# Designing a nanobody against a bacterial AsnC/Lrp domain

The target is a bacterial protein containing the ligand-binding domain of an AsnC/Lrp transcription regulator. Its site consists of a β-strand, the loops at either end and a nearby helix.

Target sequence: MSAKAFVMVKVEPAATRKVVEQLKKLSGAVVYEVLGPYDIVLDIEADTQKDLTAVLRNSVRTQVGVTVSVTCICF

The starting binder is a 120-residue nanobody: QVQLQESGGGLVQPGGSLRLSCAASGSTYKINVMGWYRQDPGKGRELVALIDDDLNPKYAGSVKGRFTISRDNAKNTVYLEMSSLKPEDTAVYYCNAEQRPSGYTEVYFWGQGTQVTVSS

Predicted structure:
């Protein structure tokens, strides 16, 4: 079964462009810059929950300039 | 919101020691995991060490045996004792905190980073 999450990300203002650029390289991801309490909303899908978890840990929440991330798992 | 305040970075010679501290404030939920990541120029943040609220540590292989993570749950403070430091340990070290307020939500907070430089 495929796995899906939405991730809300807050970023240091000087790093927003770079973080968006890096996140857009992820396959299975749609990146939205937003106006709100967070700066980016990420719609991300992977083939398995294990693959989704790995992308979130390795490629999303560890991006330089990210100060807060909130992951909402879809079911 | 959790706020993370780091201290203890600096310049040290190879073979030296440093102790990093990071205090968390502003939370009404327990902090499930605290830890340290580091960033080399041109790379993402890599794991150094994590410690859960039961005080079970986890280390990256490159620091095992040289670094010790510990945590004071009463103060919501995590420590990293670094010894036998090498030039390749030079990085910005970031404090990290993870909360799980529900079964479907994970929240991660990062500090602003503290520079550790190991150089002659």
């Amino acid at each position: 079964m495929s796995a899906k999450a939405f991730v809300m990300v807050k970023v240091e203002p000087a790093a927003t462009r770079k973080v968006v650029e890096q996140l857009k390289k992820l396959s299975g991801a749609v990146v939205y810059e937003v106006l709100g309490p967070y700066d980016i909303v990420l719609d991300i899908e992977a083939d398995t929950q294990k693959d989704l978890t790995a992308v979130l840990r390795n490629s999303v929440r560890t991006q330089v300039g990210v100060t807060v991330s909130v992951t909402c798992i879809c079911f | 919101q959790v706020q993370l305040q780091e201290s203890g970075g600096g310049l040290v010679q190879p073979g030296g020691s440093l102790r990093l501290s990071c205090a968390a404030s502003g939370s009404t939920y327990k902090i499930n995991v605290m830890g340290w990541y580091r960033q080399d120029p041109g790379k993402g943040r890599e794991l150094v060490a994590l410690i859960d609220d039961d005080l079970n540590p986890k280390y990256a292989g490159s620091v095992k045996g040289r670094f010790t993570i510990s945590r004071d749950n009463a103060k919501n403070t995590v420590y990293l004792e670094m010894s036998s430091l090498k030039p390749e340990d030079t990085a910005v070290y970031y404090c990290n905190a993870e909360q799980r307020p529900s079964g479907y939500t994970e929240v991660y907070f990062w500090g602003q980073g503290t520079q550790v430089t190991v150089s002659s």

Numbering is sequential along each chain and follows no antibody scheme. All structures and binding outcomes here are computed, and none is measured.

At the start, the binder's CDR3 loop lies alongside the target strand. Binder residues Tyr104, Glu106, Tyr108 and the framework's Trp110 form backbone hydrogen bonds with target Ile73, Thr71, Ser69 and Thr67, respectively.

## CDR3 along the target strand

Binder Thr105 only grazes target Val70 and Thr71. Is T105D good or bad for binding?

Bad, by prediction. The design cannot be placed on the target with confidence, so threonine stays. Aspartate is a poor strand former and may unsettle the extended shape that backbone pairing needs.

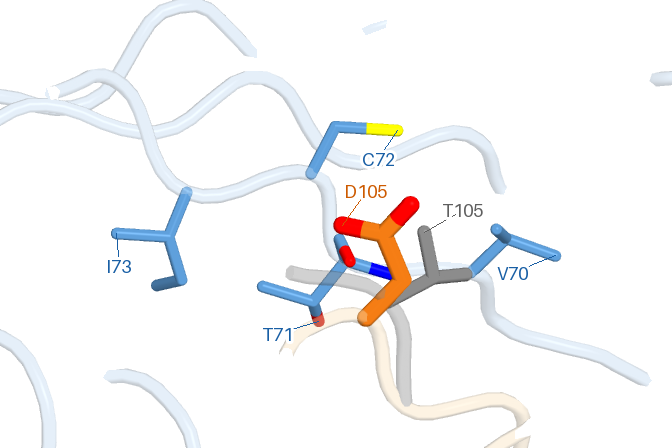
T105D beside target Val70, Thr71, Cys72 and Ile73, with the old side chain gray, the new one orange and target residues blue. These views use one predicted model apiece and draw its polar contacts as dashes; some don't hold up in repeat predictions, and the text doesn't count them.

Next to Thr105, binder Glu106 pairs with the backbone of target Thr71. If we introduce T105G and E106D together, should we expect the binder to improve?

No, expect a decline. No reliable complex emerges, and both changes are dropped. Glycine and aspartate each favor strands less than the residue they replace, so either could be responsible.

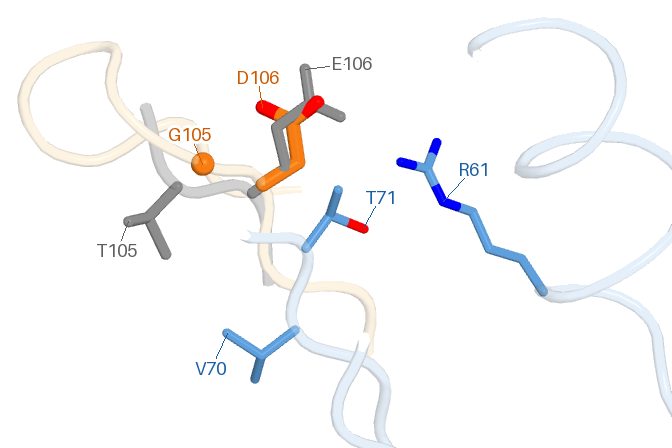
T105G and E106D with target Arg61, Val70 and Thr71.

In which direction does T105V push binding, given the binder threonine's faint contact with target Val70 and Thr71?

Upward, in the model, making this the best design so far. Val105 brushes the same residues and also target Cys72. With so little contact, the likelier explanation is that β-branched valine steadies the strand shape, which also fits the aspartate and glycine results.

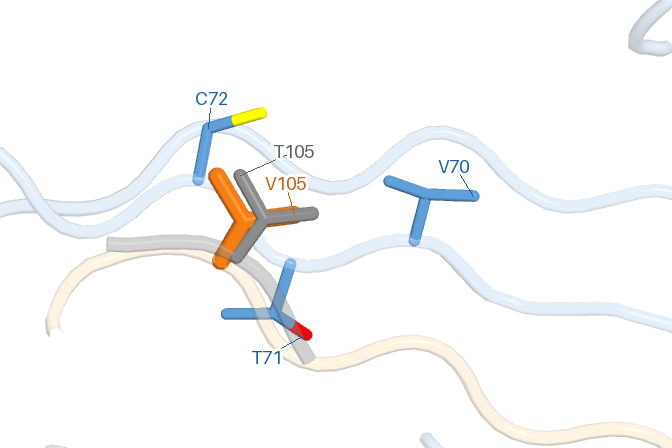
T105V with target Val70, Thr71 and Cys72.

Suppose E106L replaces the binder glutamate whose backbone bonds to target Thr71. What happens to binding?

Predicted binding decreases, and Glu106 stays. The design finds no dependable position on the target. Leucine could make the same backbone bond, so that contact does not explain the loss.

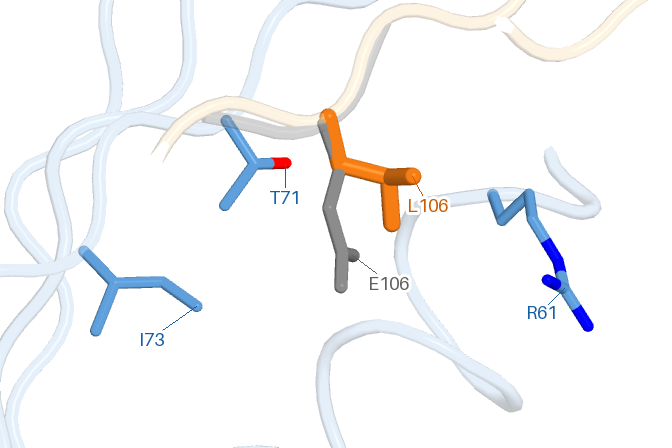
E106L with target Arg61, Thr71 and Ile73.

Binder Glu106 pairs with target Thr71, while binder Val107 rests against target Val70. Is binding impaired by E106K with V107M?

No, it is predicted to be preserved, though without a gain neither change is kept. Lys106 retains the backbone bond, and Met107 still meets target Val70. In this setting, position 106 may accept a long, polar side chain of either charge.

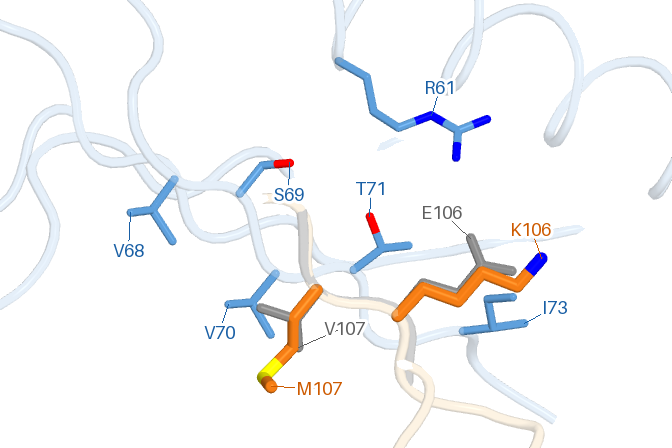
E106K and V107M with target residues including Arg61, Val70 and Thr71.

Binder Tyr104 bonds to the backbone of target Ile73 and leans on target Phe75. Is Y104F good or bad for binding?

Neither, according to the prediction, so tyrosine stays. Phe104 makes both contacts, suggesting that the hydroxyl adds little. Small additions elsewhere, such as binder Trp110 meeting target Arg61, bring no clear benefit.

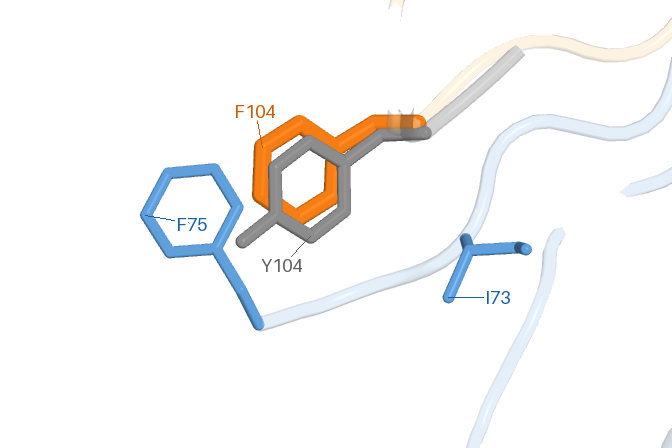
Y104F with target Ile73 and Phe75.

## Around target Arg61 and Phe75

Binder Asn96 has no steady target contact. Binder Tyr108 lies against target Arg61, hydrogen-bonds to it and pairs with the backbone of target Ser69. Should we expect N96F with Y108I to improve the binder?

Yes, a large improvement is expected, and both changes join Val105 in the best design so far. Ile108 keeps the packing and backbone bond but loses the hydrogen bond to Arg61, which Phe96 just brushes.

In the binder's framework, Tyr37 now meets target Arg61 and Arg45 gains a backbone bond with target Thr62, while Trp110 loses its bond to the Arg61 backbone. The pair may seat the binder better against this target loop, but this design cannot divide the credit.

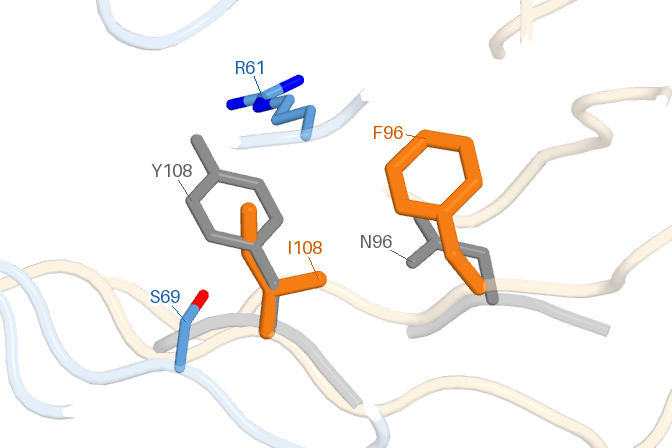
N96F and Y108I with target Arg61 and Ser69.

Binder Tyr104 now rests on target Ile73 and Phe75, and binder Ile108 touches target Arg61 while pairing with Ser69. Which way do Y104K and I108P push binding?

Sharply downward, by prediction, and both are discarded. There is no trustworthy complex to inspect. Proline lacks the backbone NH used in strand pairing and is the natural suspect, although lysine may contribute.

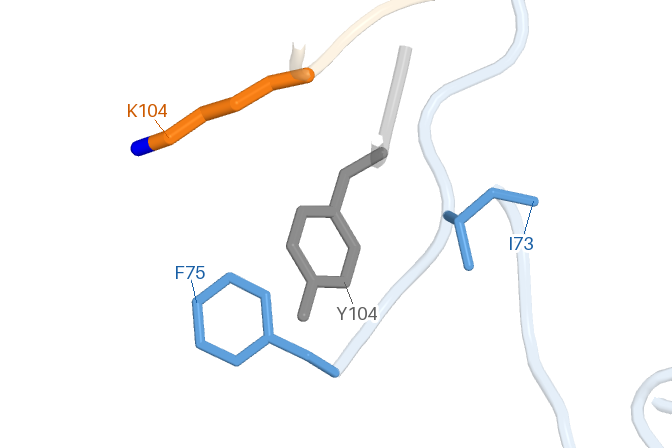
Y104K laid onto the earlier design's pose, with target Ile73 and Phe75.

What happens to binding if Y104R and I108M replace those same binder residues, the tyrosine by target Phe75 and the isoleucine by target Arg61?

Modelled binding stays put, and neither change is adopted. Both backbone pairings survive, and Met108 lies against target Arg61. Arg104 touches target Phe75 and adds a hydrogen bond to the backbone of target Cys74. Both positions seem to tolerate some variety while the strands remain paired.

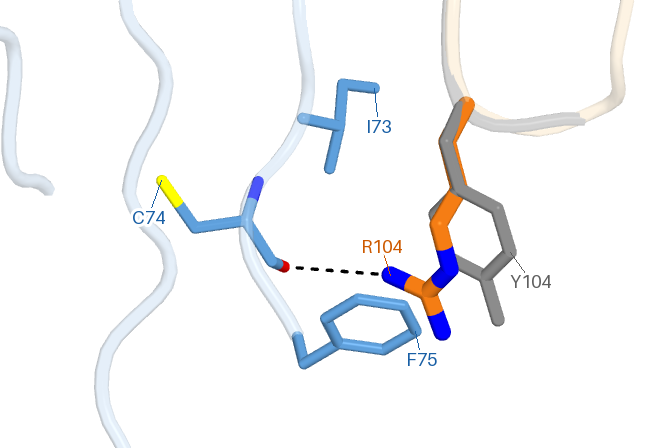
Y104R with target Ile73, Cys74 and Phe75.

Binder Tyr104 therefore still sits on target Ile73 and Phe75, and binder Ile108 on target Arg61. Is binding impaired by Y104F with I108D?

Not at all; predicted binding is greatly enhanced, and this becomes the best design so far. Phe104 keeps tyrosine's contacts, while Asp108 forms a salt bridge with target Arg61 and still pairs with target Ser69. Arg61 also gains a hydrogen bond from binder Tyr37 and firmer contact with binder Phe96, although binder Arg100 comes near the like charge of target Arg57.

Because Y104F alone makes little difference in an earlier design, the aspartate and its complementary charge probably supply most of the gain.

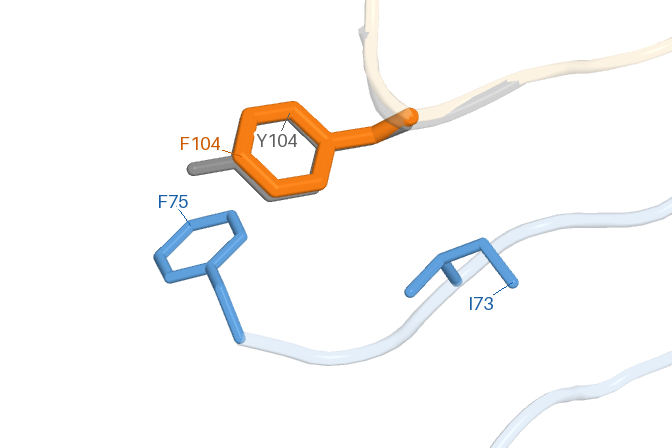
The Y104F change in this pair, with target Ile73 and Phe75.

Binder Phe96 now presses against target Arg61. Is F96N, a return to the starting residue, good or bad for binding?

Very bad, in the model, so Phe96 stays. Asn96 makes no lasting target contact. Binder Tyr37 loses its hydrogen bond to target Arg61, and binder Arg45 loses its bonds to target Thr62 and Gln63. New contacts from binder Asp108 and Trp110 do not compensate. This single change isolates the value of Phe96, whose ring probably helps hold the arginine and its loop against the framework.

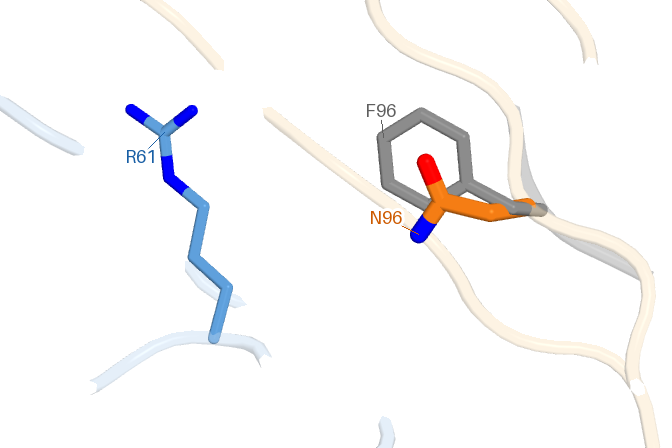
F96N with target Arg61.

Binder Phe96 lies on target Arg61, and binder Phe109 on target Val68. If we introduce F96Q and F109L, should we expect an improvement?

No, expect a steep decline; neither change is kept. Leu109 still contacts Val68, but Gln96 hardly reaches Arg61. Losing the ring at 96 is the likelier cause, given the F96N result, though leucine's share is unknown.

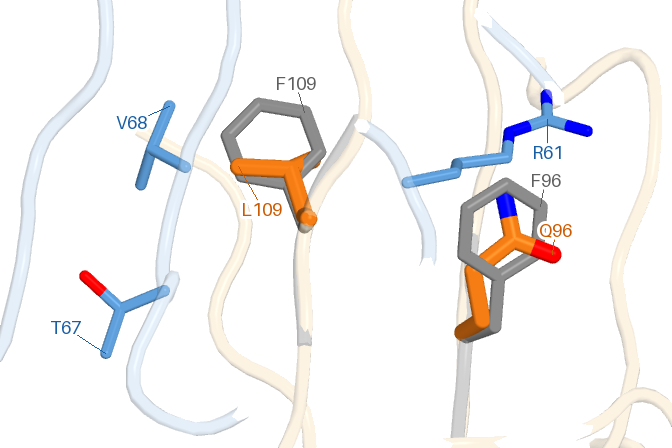
F96Q and F109L with target Arg61, Thr67 and Val68.

## The target strand and its neighboring arginines

Binder Phe104 pairs with target Ile73 and nestles against both it and Phe75. In which direction does F104W push binding?

Nowhere, by prediction, so Phe104 remains. Tryptophan makes the same contacts, while binder Arg45 slips away from target Val64. The larger ring apparently finds nothing more to grip.

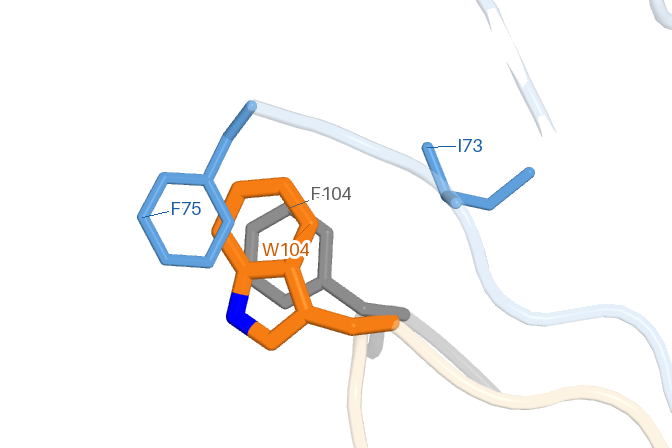
F104W with target Ile73 and Phe75.

In the best design so far, binder Glu106 forms salt bridges with target Arg57 and Arg61, and binder Asp108 forms one with Arg61. What happens to binding with E106D and D108Y?

Computed binding falls a long way, and both changes are set aside. The backbone pairings persist, but those salt bridges vanish. Tyr108 instead hydrogen-bonds to target Arg61 and rests against it and Ser69, while binder Arg45 loses its hold on target Thr62. Asp106 is probably too short to reach the arginines, and tyrosine has no charge to offer, so both may contribute.

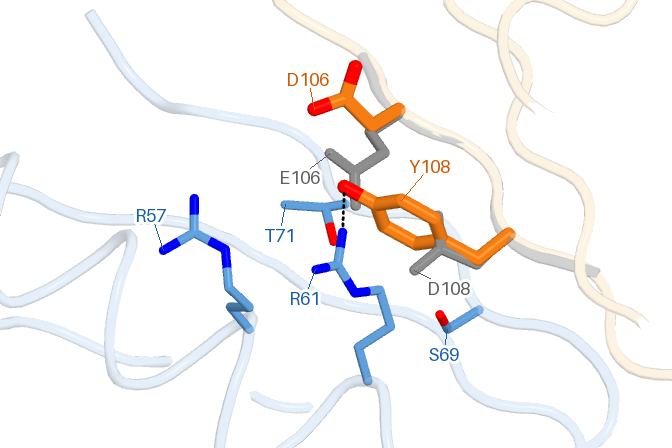
E106D and D108Y with target Arg57, Arg61, Ser69 and Thr71.

Is binding impaired by E106Y with D108T, which replace the same two binder acids that bridge to the target's arginines?

Yes, it is predicted to be impaired, and the acids stay. Tyr106 lies against target Thr71 and Thr108 adds a hydrogen bond to target Ser69, with backbone pairing intact. Binder Arg100 is also no longer close to target Arg57. These gains seem too small to repay the lost salt bridges.

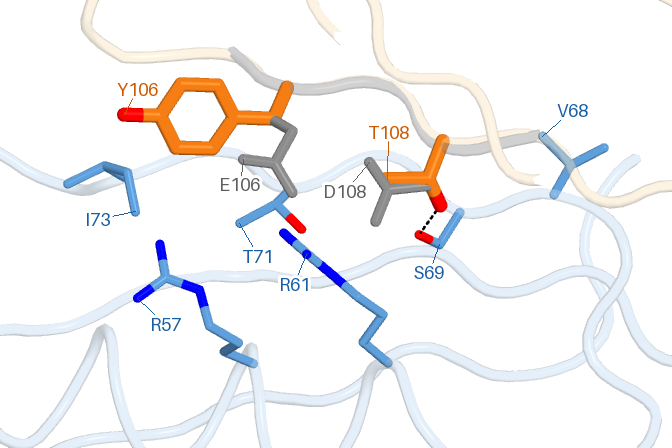
E106Y and D108T with target residues including Arg57, Arg61, Ser69 and Thr71.

Binder Phe109 sits against target Val68. Is F109V good or bad for binding?

Neither, as modelled, and Phe109 is retained. Valine still reaches Val68, although binder Arg45 loses contact with target Val64. A smaller hydrophobic side chain appears sufficient here, which further points to position 96 as the cause of the decline with F96Q and F109L.

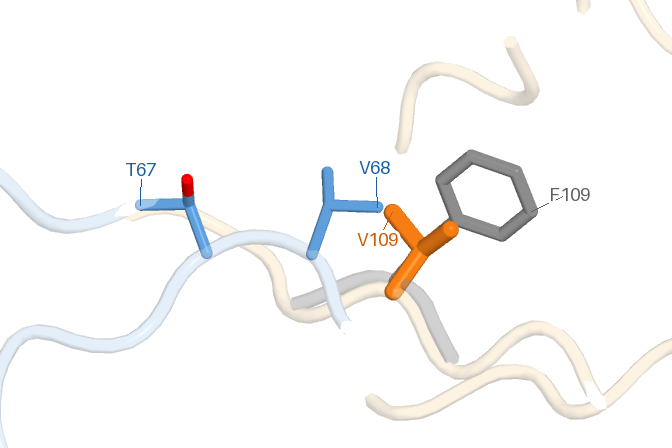
F109V with target Thr67 and Val68.

## The whole interface

The best design overall carries N96F, Y104F, T105V and Y108D. Its complex is modelled with confidence, and it is predicted to bind far better than the starting nanobody.

Final sequence: QVQLQESGGGLVQPGGSLRLSCAASGSTYKINVMGWYRQDPGKGRELVALIDDDLNPKYAGSVKGRFTISRDNAKNTVYLEMSSLKPEDTAVYYCFAEQRPSGFVEVDFWGQGTQVTVSS

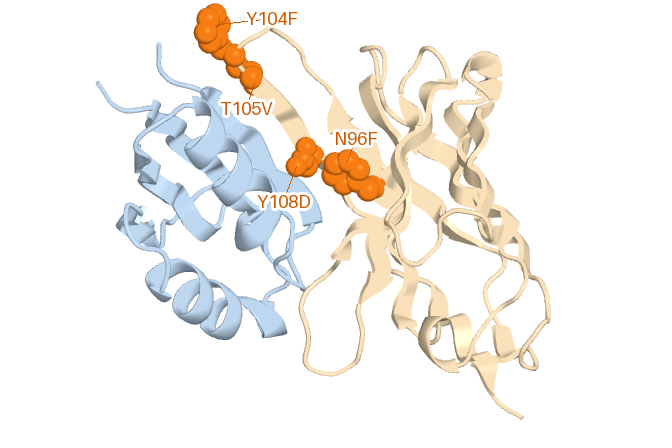
The final complex, with the target pale blue, the binder pale orange and side chains that differ from the start shown as orange spheres.

What does this target want from a binder?

The predictions favor an extended binder strand whose positions 104, 106, 108 and 110 pair with the backbones of target Ile73, Thr71, Ser69 and Thr67. Valine at 105 probably supports that shape.

They also favor surrounding target Arg61 with acids and rings. Binder Glu98, Glu106 and Asp108 supply salt bridges, with Glu106 also reaching target Arg57, while binder Tyr37, Phe96 and Trp110 pack around Arg61. Binder Gln39 and Arg45 hold the adjoining target loop.

The hydrophobic contacts look more forgiving. Phenylalanine, tyrosine or tryptophan serves at binder position 104 against target Phe75, valine or probably methionine at 107 against target Val70, and phenylalanine or valine at 109 against target Val68.

The predictions argue against giving the binder aspartate at 105 or leucine at 106, and against losing the ring at 96. On the evidence of paired changes, they also discourage glycine at 105, proline at 108, and shortening or removing the acids that face the target's arginines.